The target is hydroxyacylglutathione hydrolase from Clostridia.

Target sequence: MNVETFAVGIMPTNCYVLTDDSGLGLIVDPAAPSQKLSERIDDFAEGQIKYILLTHGHFDHIGYADELRKKTGAKIVIYKGEEKFLHNSGLNLSSFMGGLKTEPFNADIIVSDGEEIPFGENKIKVLYTPGHTSGSCCYMIDDILFTGDTLMTGSMGRTDFPTGNYNDILQSLKRLKNLDGNYRVYCGHGPATMLEHERKTNPCM

Starting nanobody, numbered sequentially along the chain: QVQLQESGGGLVQPGGSLRLSCAASGTLASIDFAGWYRQAPGKERELVASINIFGTTYYAESVEGRFTISRDNVKNTLYLQMNSLKPEDTAMYYCRDLFSTSWGQGTQVTVSS

In silico complex, binder last:
Amino acid sequence: MNVETFAVGIMPTNCYVLTDDSGLGLIVDPAAPSQKLSERIDDFAEGQIKYILLTHGHFDHIGYADELRKKTGAKIVIYKGEEKFLHNSGLNLSSFMGGLKTEPFNADIIVSDGEEIPFGENKIKVLYTPGHTSGSCCYMIDDILFTGDTLMTGSMGRTDFPTGNYNDILQSLKRLKNLDGNYRVYCGHGPATMLEHERKTNPCM
Amino acid sequence: QVQLQESGGGLVQPGGSLRLSCAASGTLASIDFAGWYRQAPGKERELVASINIFGTTYYAESVEGRFTISRDNVKNTLYLQMNSLKPEDTAMYYCRDLFSTSWGQGTQVTVSS
């Protein structure tokens, strides 16, 4: 599986495009359009982009999701309870950032902890990792882990926004630390890392 | 509470350069997302550039390739290097934590012959 990173939006946020060996695609946290992201998405054949995975509902992770769904037919996936962010500018923080237009929308697939979603000959496993928001999750596929704003390289997500909880994020990081094996970690912001590296060096783990 | 103070504005000819400074009263490294906004007369404030704690930057389309944001955590200073200035860049410039609720006094940039 191949992961490509597009830093998009005003933060910026890492939008990921994952392609399996058969040419099926999924997109993680499409915060904003960009020329490079649009050109990459246009390379997929019709119907080949299956999912838009949202790690959480903040504006800087969801901002292009509805438009991208309309363009590609991909299904929007979000964790149970976090879908309320898609309709609430105070929860998704767009009320601080009035320049971005985040029109309300619905997700297509609401997931819960441990749920598996088919993706070609692979499966996407959902890991509930609250703390940055109450409905934050990670997506695990093969040896790849999309951690959003829960685990970031050398750090963790802040917990002082609505629905944030410090004790929850510490428990979530402990859960990630205790996973079997090593994973390529793709964060919401900043560089990619390895889970084993973070186990040894991240002061929050 | 970190306070940010803008400086370095002035009058410059089209095609000229200016470097704006934003001095932090506390530790700049504690600000996860910092940026420069501008407000031209009769217009809304707009974000022109930002930088996160990892050093990753954003630029508005109107300034991309001409402006460079940077931070110096040792000097506790955020910078905006503005090159190839145009009359359309004339505005009051503000630096800010992107999640702050307050604005400083700003520094005026005027691009005129």

All structures and changes in binding described here are predicted by computation, not measured.

## Candidate 1

Q: What does F33L do in the binder's CDR1?

A: It is expected to reduce affinity, so the starting design remains the running best. F33 rests against target M11, whereas the leucine variant has no reliable docked model. A flat ring may cover methionine better than a smaller, branched side chain.

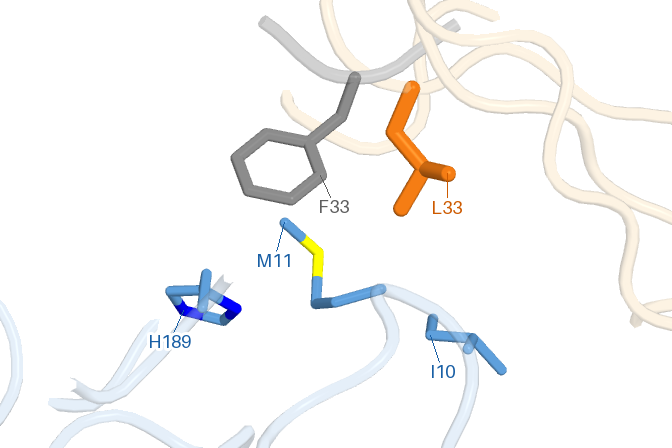
F33L near target I10, M11 and H189, with the old side chain gray, the new orange and the target blue. Only one of the repeated predictions is pictured each time, with dashes for its possible hydrogen bonds; the text follows the consensus of the predictions, so the two can differ.

## Candidate 2

Q: How does L98I fare in CDR3?

A: Affinity is expected to fall. L98 only grazes target I10, M11 and M97, yet its isomer leaves the binding mode uncertain. Branching nearer the backbone may disturb the loop.

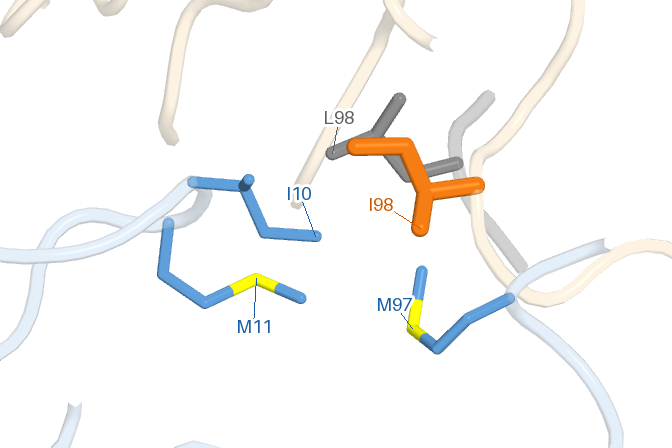
L98I beside target I10, M11 and M97.

## Candidate 3

Q: What follows from T57I in CDR2?

A: This substitution is expected to reduce affinity sharply. T57 merely brushes target P12, and the variant cannot be placed reliably. So light a contact does not explain the loss.

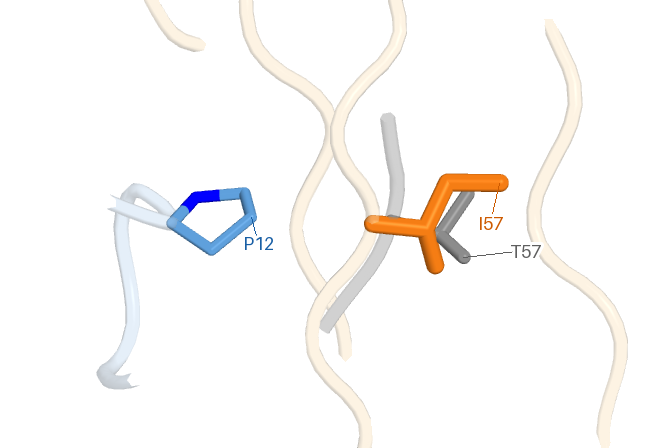
T57I on the earlier pose, near target P12.

## Candidate 4

Q: What happens with F99A in CDR3?

A: A large drop in affinity is expected. F99 nestles among target M11, F59, L93, M97 and F161. Alanine, which yields no dependable complex, probably leaves this hydrophobic pocket empty.

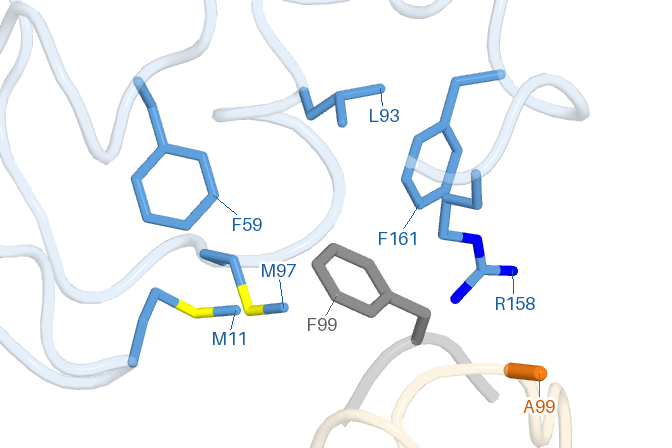
F99A on the earlier pose, among target M11, F59, L93, M97 and F161.

## Candidate 5

Q: How does T57L compare with the running best?

A: It is expected to reduce affinity greatly. As with isoleucine, a residue that skims target P12 is replaced and the docking becomes uncertain. Threonine's small size or hydroxyl may support CDR2's shape.

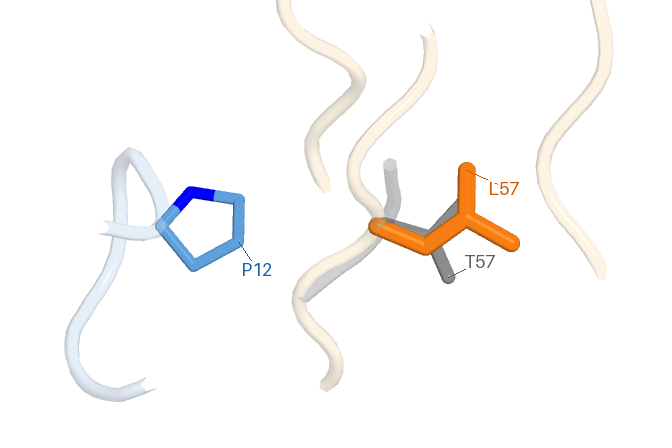
T57L on the earlier pose, near target P12.

## Candidate 6

Q: What does A34L do in CDR1?

A: It is expected to enhance affinity and becomes the running best. Neither residue keeps steady contact with the target, so any benefit is presumably indirect, perhaps through packing within the nanobody.

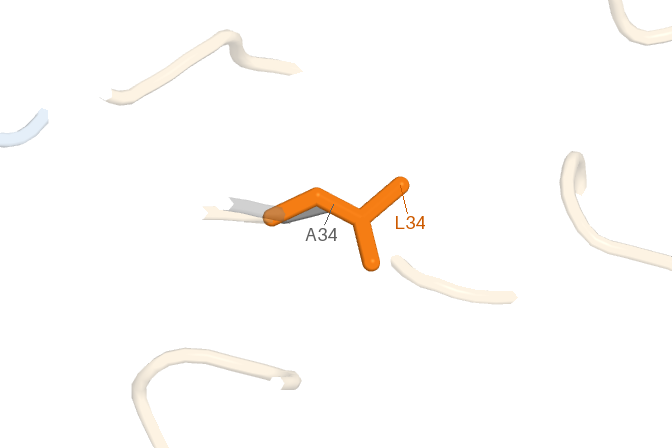
A34L, with no target residue close enough to draw.

## Candidate 7

Q: With L34 in place, how does Y58V fare in CDR2?

A: Expected affinity falls steeply. Y58 lies against target G9 and I10, while the valine variant has no convincing placement. Glycine leaves backbone exposed, which a broad ring can probably cover better than valine.

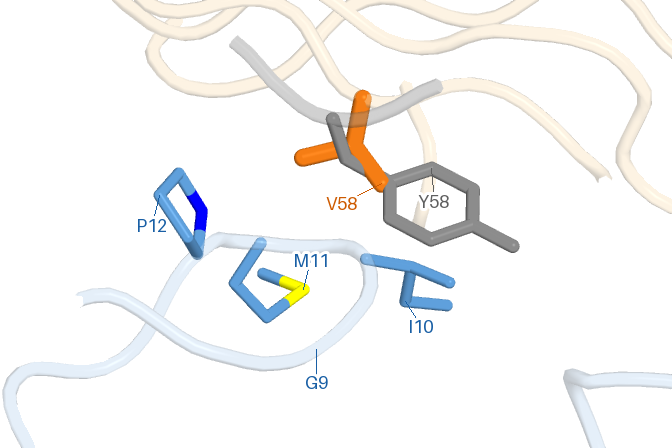
Y58V beside target G9, I10, M11 and P12.

## Candidate 8

Q: What comes of pairing F33I in CDR1 with T56V in CDR2?

A: Together they are expected to reduce affinity. F33 touches target M11 and H189 in the running best, but I33 keeps only M11. V56 meets target P12 as threonine does. Elsewhere, binder F54 loses target M152 and binder F99 loses target F59. Removing the ring is a plausible cause, given F33L, though the pair cannot be separated.

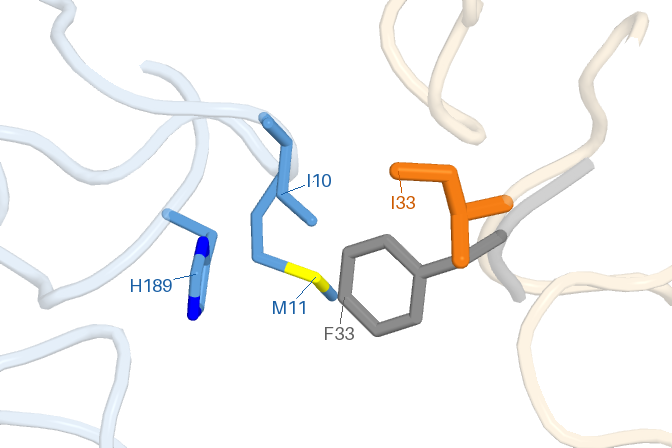
F33I near target I10, M11 and H189.

## Candidate 9

Q: What is the effect of S50F in CDR2?

A: It is expected to reduce affinity markedly. S50 hydrogen-bonds to the backbone of target I10. Phenylalanine's side chain cannot do so and may crowd the site; no trustworthy complex emerges.

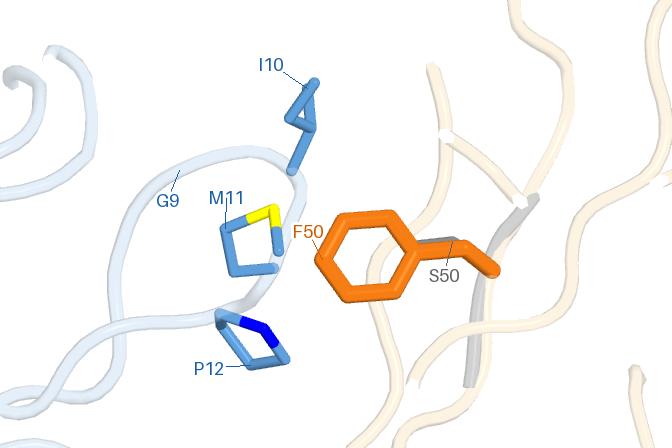
S50F on the earlier pose, beside target G9, I10, M11 and P12.

## Candidate 10

Q: How do L98I and T101R fare together in CDR3?

A: The expected loss of affinity is large. L98 lightly touches target I10, M11, F96 and M97, T101 grazes F96, and the variant's docking is unresolved. Arginine's charge may suit this greasy patch poorly, but L98I is already unfavorable alone.

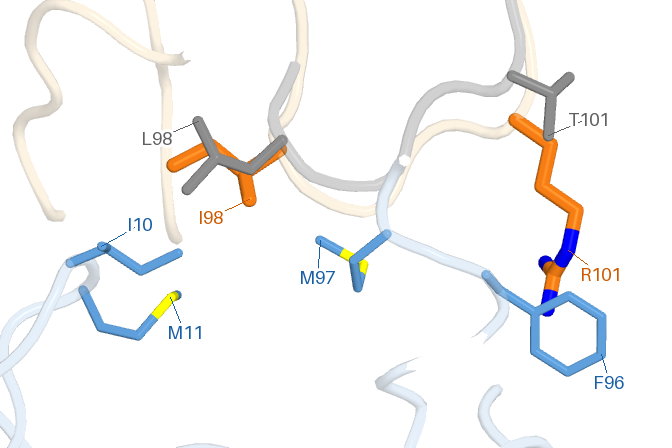
L98I and T101R near target I10, M11, F96 and M97.

## Candidate 11

Q: What does F54L do in CDR2?

A: Affinity is expected to drop substantially. F54 sits against target M152, H189, G190 and P191, and leucine gives no credible bound model. Histidine and proline often pair well with aromatic faces, which leucine lacks.

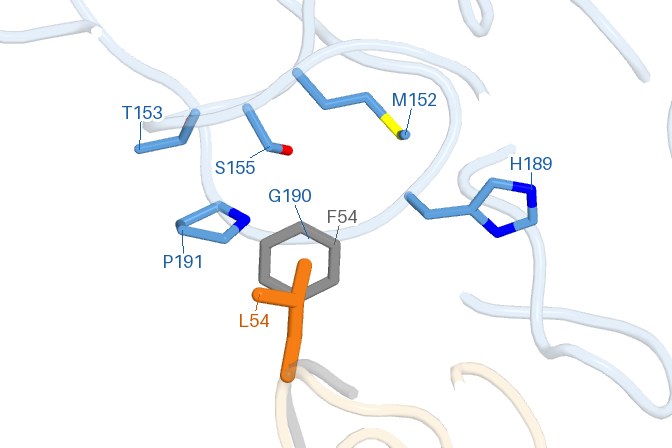
F54L on the earlier pose, near target M152, H189, G190 and P191.

## Candidate 12

Q: What happens when T56W and Y58W enter CDR2 together?

A: The pair is expected to enhance affinity, and both are carried forward. T56 touches only target P12, whereas W56 also reaches A7, N14, G190 and P191. W58 keeps tyrosine's contacts with target G9 and I10, and binder N52 gains a hydrogen bond to target M11's backbone. Wider coverage may help, though neither substitution can be credited alone.

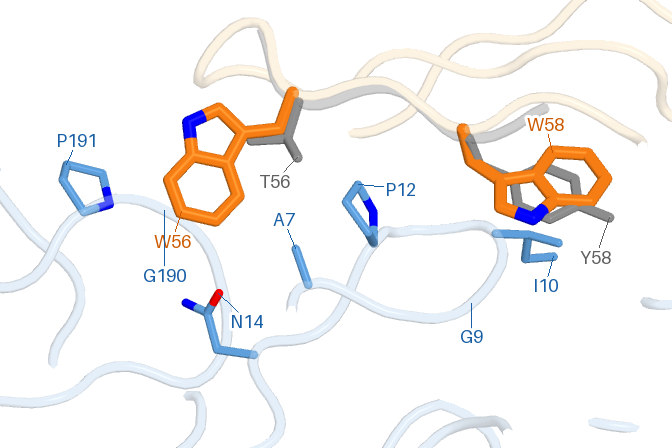
T56W and Y58W against target A7, G9, I10, P12, N14, G190 and P191.

## Candidate 13

Q: How does F54Y fare on this background?

A: It is expected to enhance affinity and joins the running best. Y54 retains the ring's contacts with target H189, G190 and P191, and now also touches T153 and hydrogen-bonds to its backbone. That bond, made possible by the hydroxyl, seems to outweigh the loss of binder N52's bond to target M11.

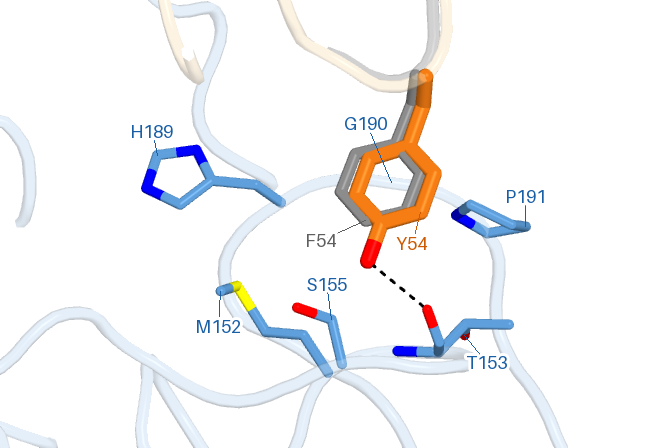
F54Y beside target T153, H189, G190 and P191.

## Candidate 14

Q: What follows from W56Q?

A: Affinity is expected to stay about the same, and W56 is kept. Glutamine gives up target A7 and P191 but still meets P12, and it hydrogen-bonds to N14 and the backbone of G190. Polar bonds apparently compensate for lost packing.

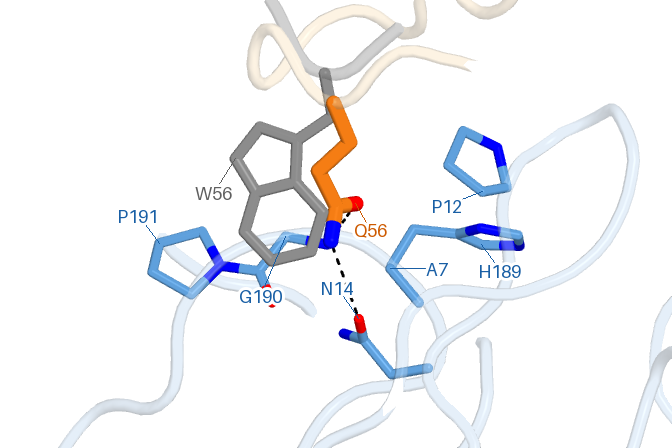
W56Q near target A7, P12, N14, G190 and P191.

## Candidate 15

Q: What is the effect of Y54R?

A: It is expected to reduce affinity severely. Arginine holds none of tyrosine's contacts, suggesting that a flexible, charged chain cannot replace the ring. Binder F33 also loses target H189, S50 its bond to target I10, and W56 target N14. New hydrogen bonds from binder Y37, N52 and W56 to the backbones of target F96, M11 and G9, respectively, evidently do not compensate.

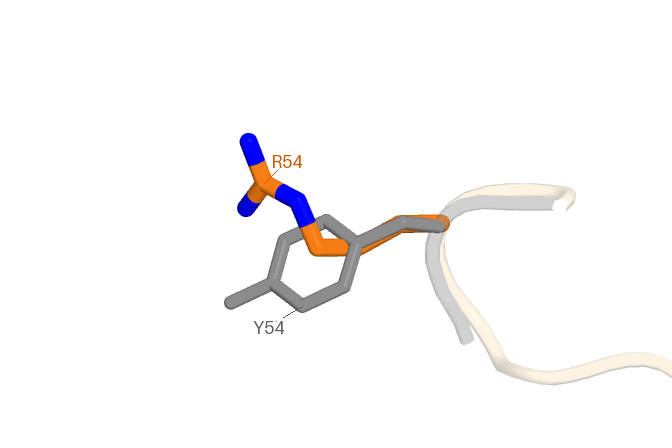
Y54R with the old binder laid onto the new pose and no target residue close enough to draw.

## Candidate 16

Q: How does L34A combine with W56Q?

A: Little change in affinity is expected, so the running best stands. Position 34 has no lasting target contact either way, while Q56 again touches target P12 and bonds to N14 and G190's backbone. Since W56Q alone is also neutral, L34 seems to matter little on this background.

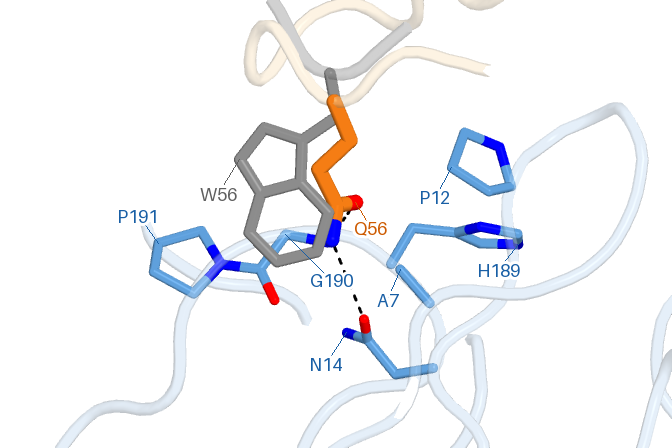
W56Q beside target P12, N14 and G190.

## What the target wants

The best design carries A34L, F54Y, T56W and Y58W. Its modelled interface is confident, and its expected affinity is far above the starting design's.

Final sequence: QVQLQESGGGLVQPGGSLRLSCAASGTLASIDFLGWYRQAPGKERELVASINIYGWTWYAESVEGRFTISRDNVKNTLYLQMNSLKPEDTAMYYCRDLFSTSWGQGTQVTVSS

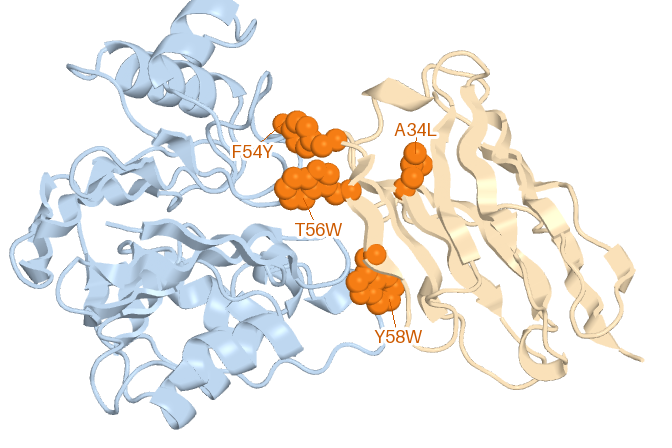
The final complex, with the target pale blue, the binder pale orange and the changed side chains as orange spheres.

The predictions favor a largely aromatic surface. Binder F99 fills the hydrophobic pocket formed by target M11, F59, L93, M97 and F161, while F33 covers M11 and H189. Position 54 favors a ring against target H189 to P191, preferably tyrosine, which bonds to T153's backbone. Position 58 suits tyrosine or tryptophan over target G9 and I10. Position 56 accepts either tryptophan's broad packing or glutamine's hydrogen bonds.

Around these, the predictions favor keeping S50 for its bond to target I10 and L98 beside target M11; framework L47 also contacts I10, but is untested. They disfavor aliphatic replacements for the rings at 33, 54, 58 and 99, arginine at 54, a bulky ring at 50, and isoleucine or leucine at 57, even though that position hardly meets the target.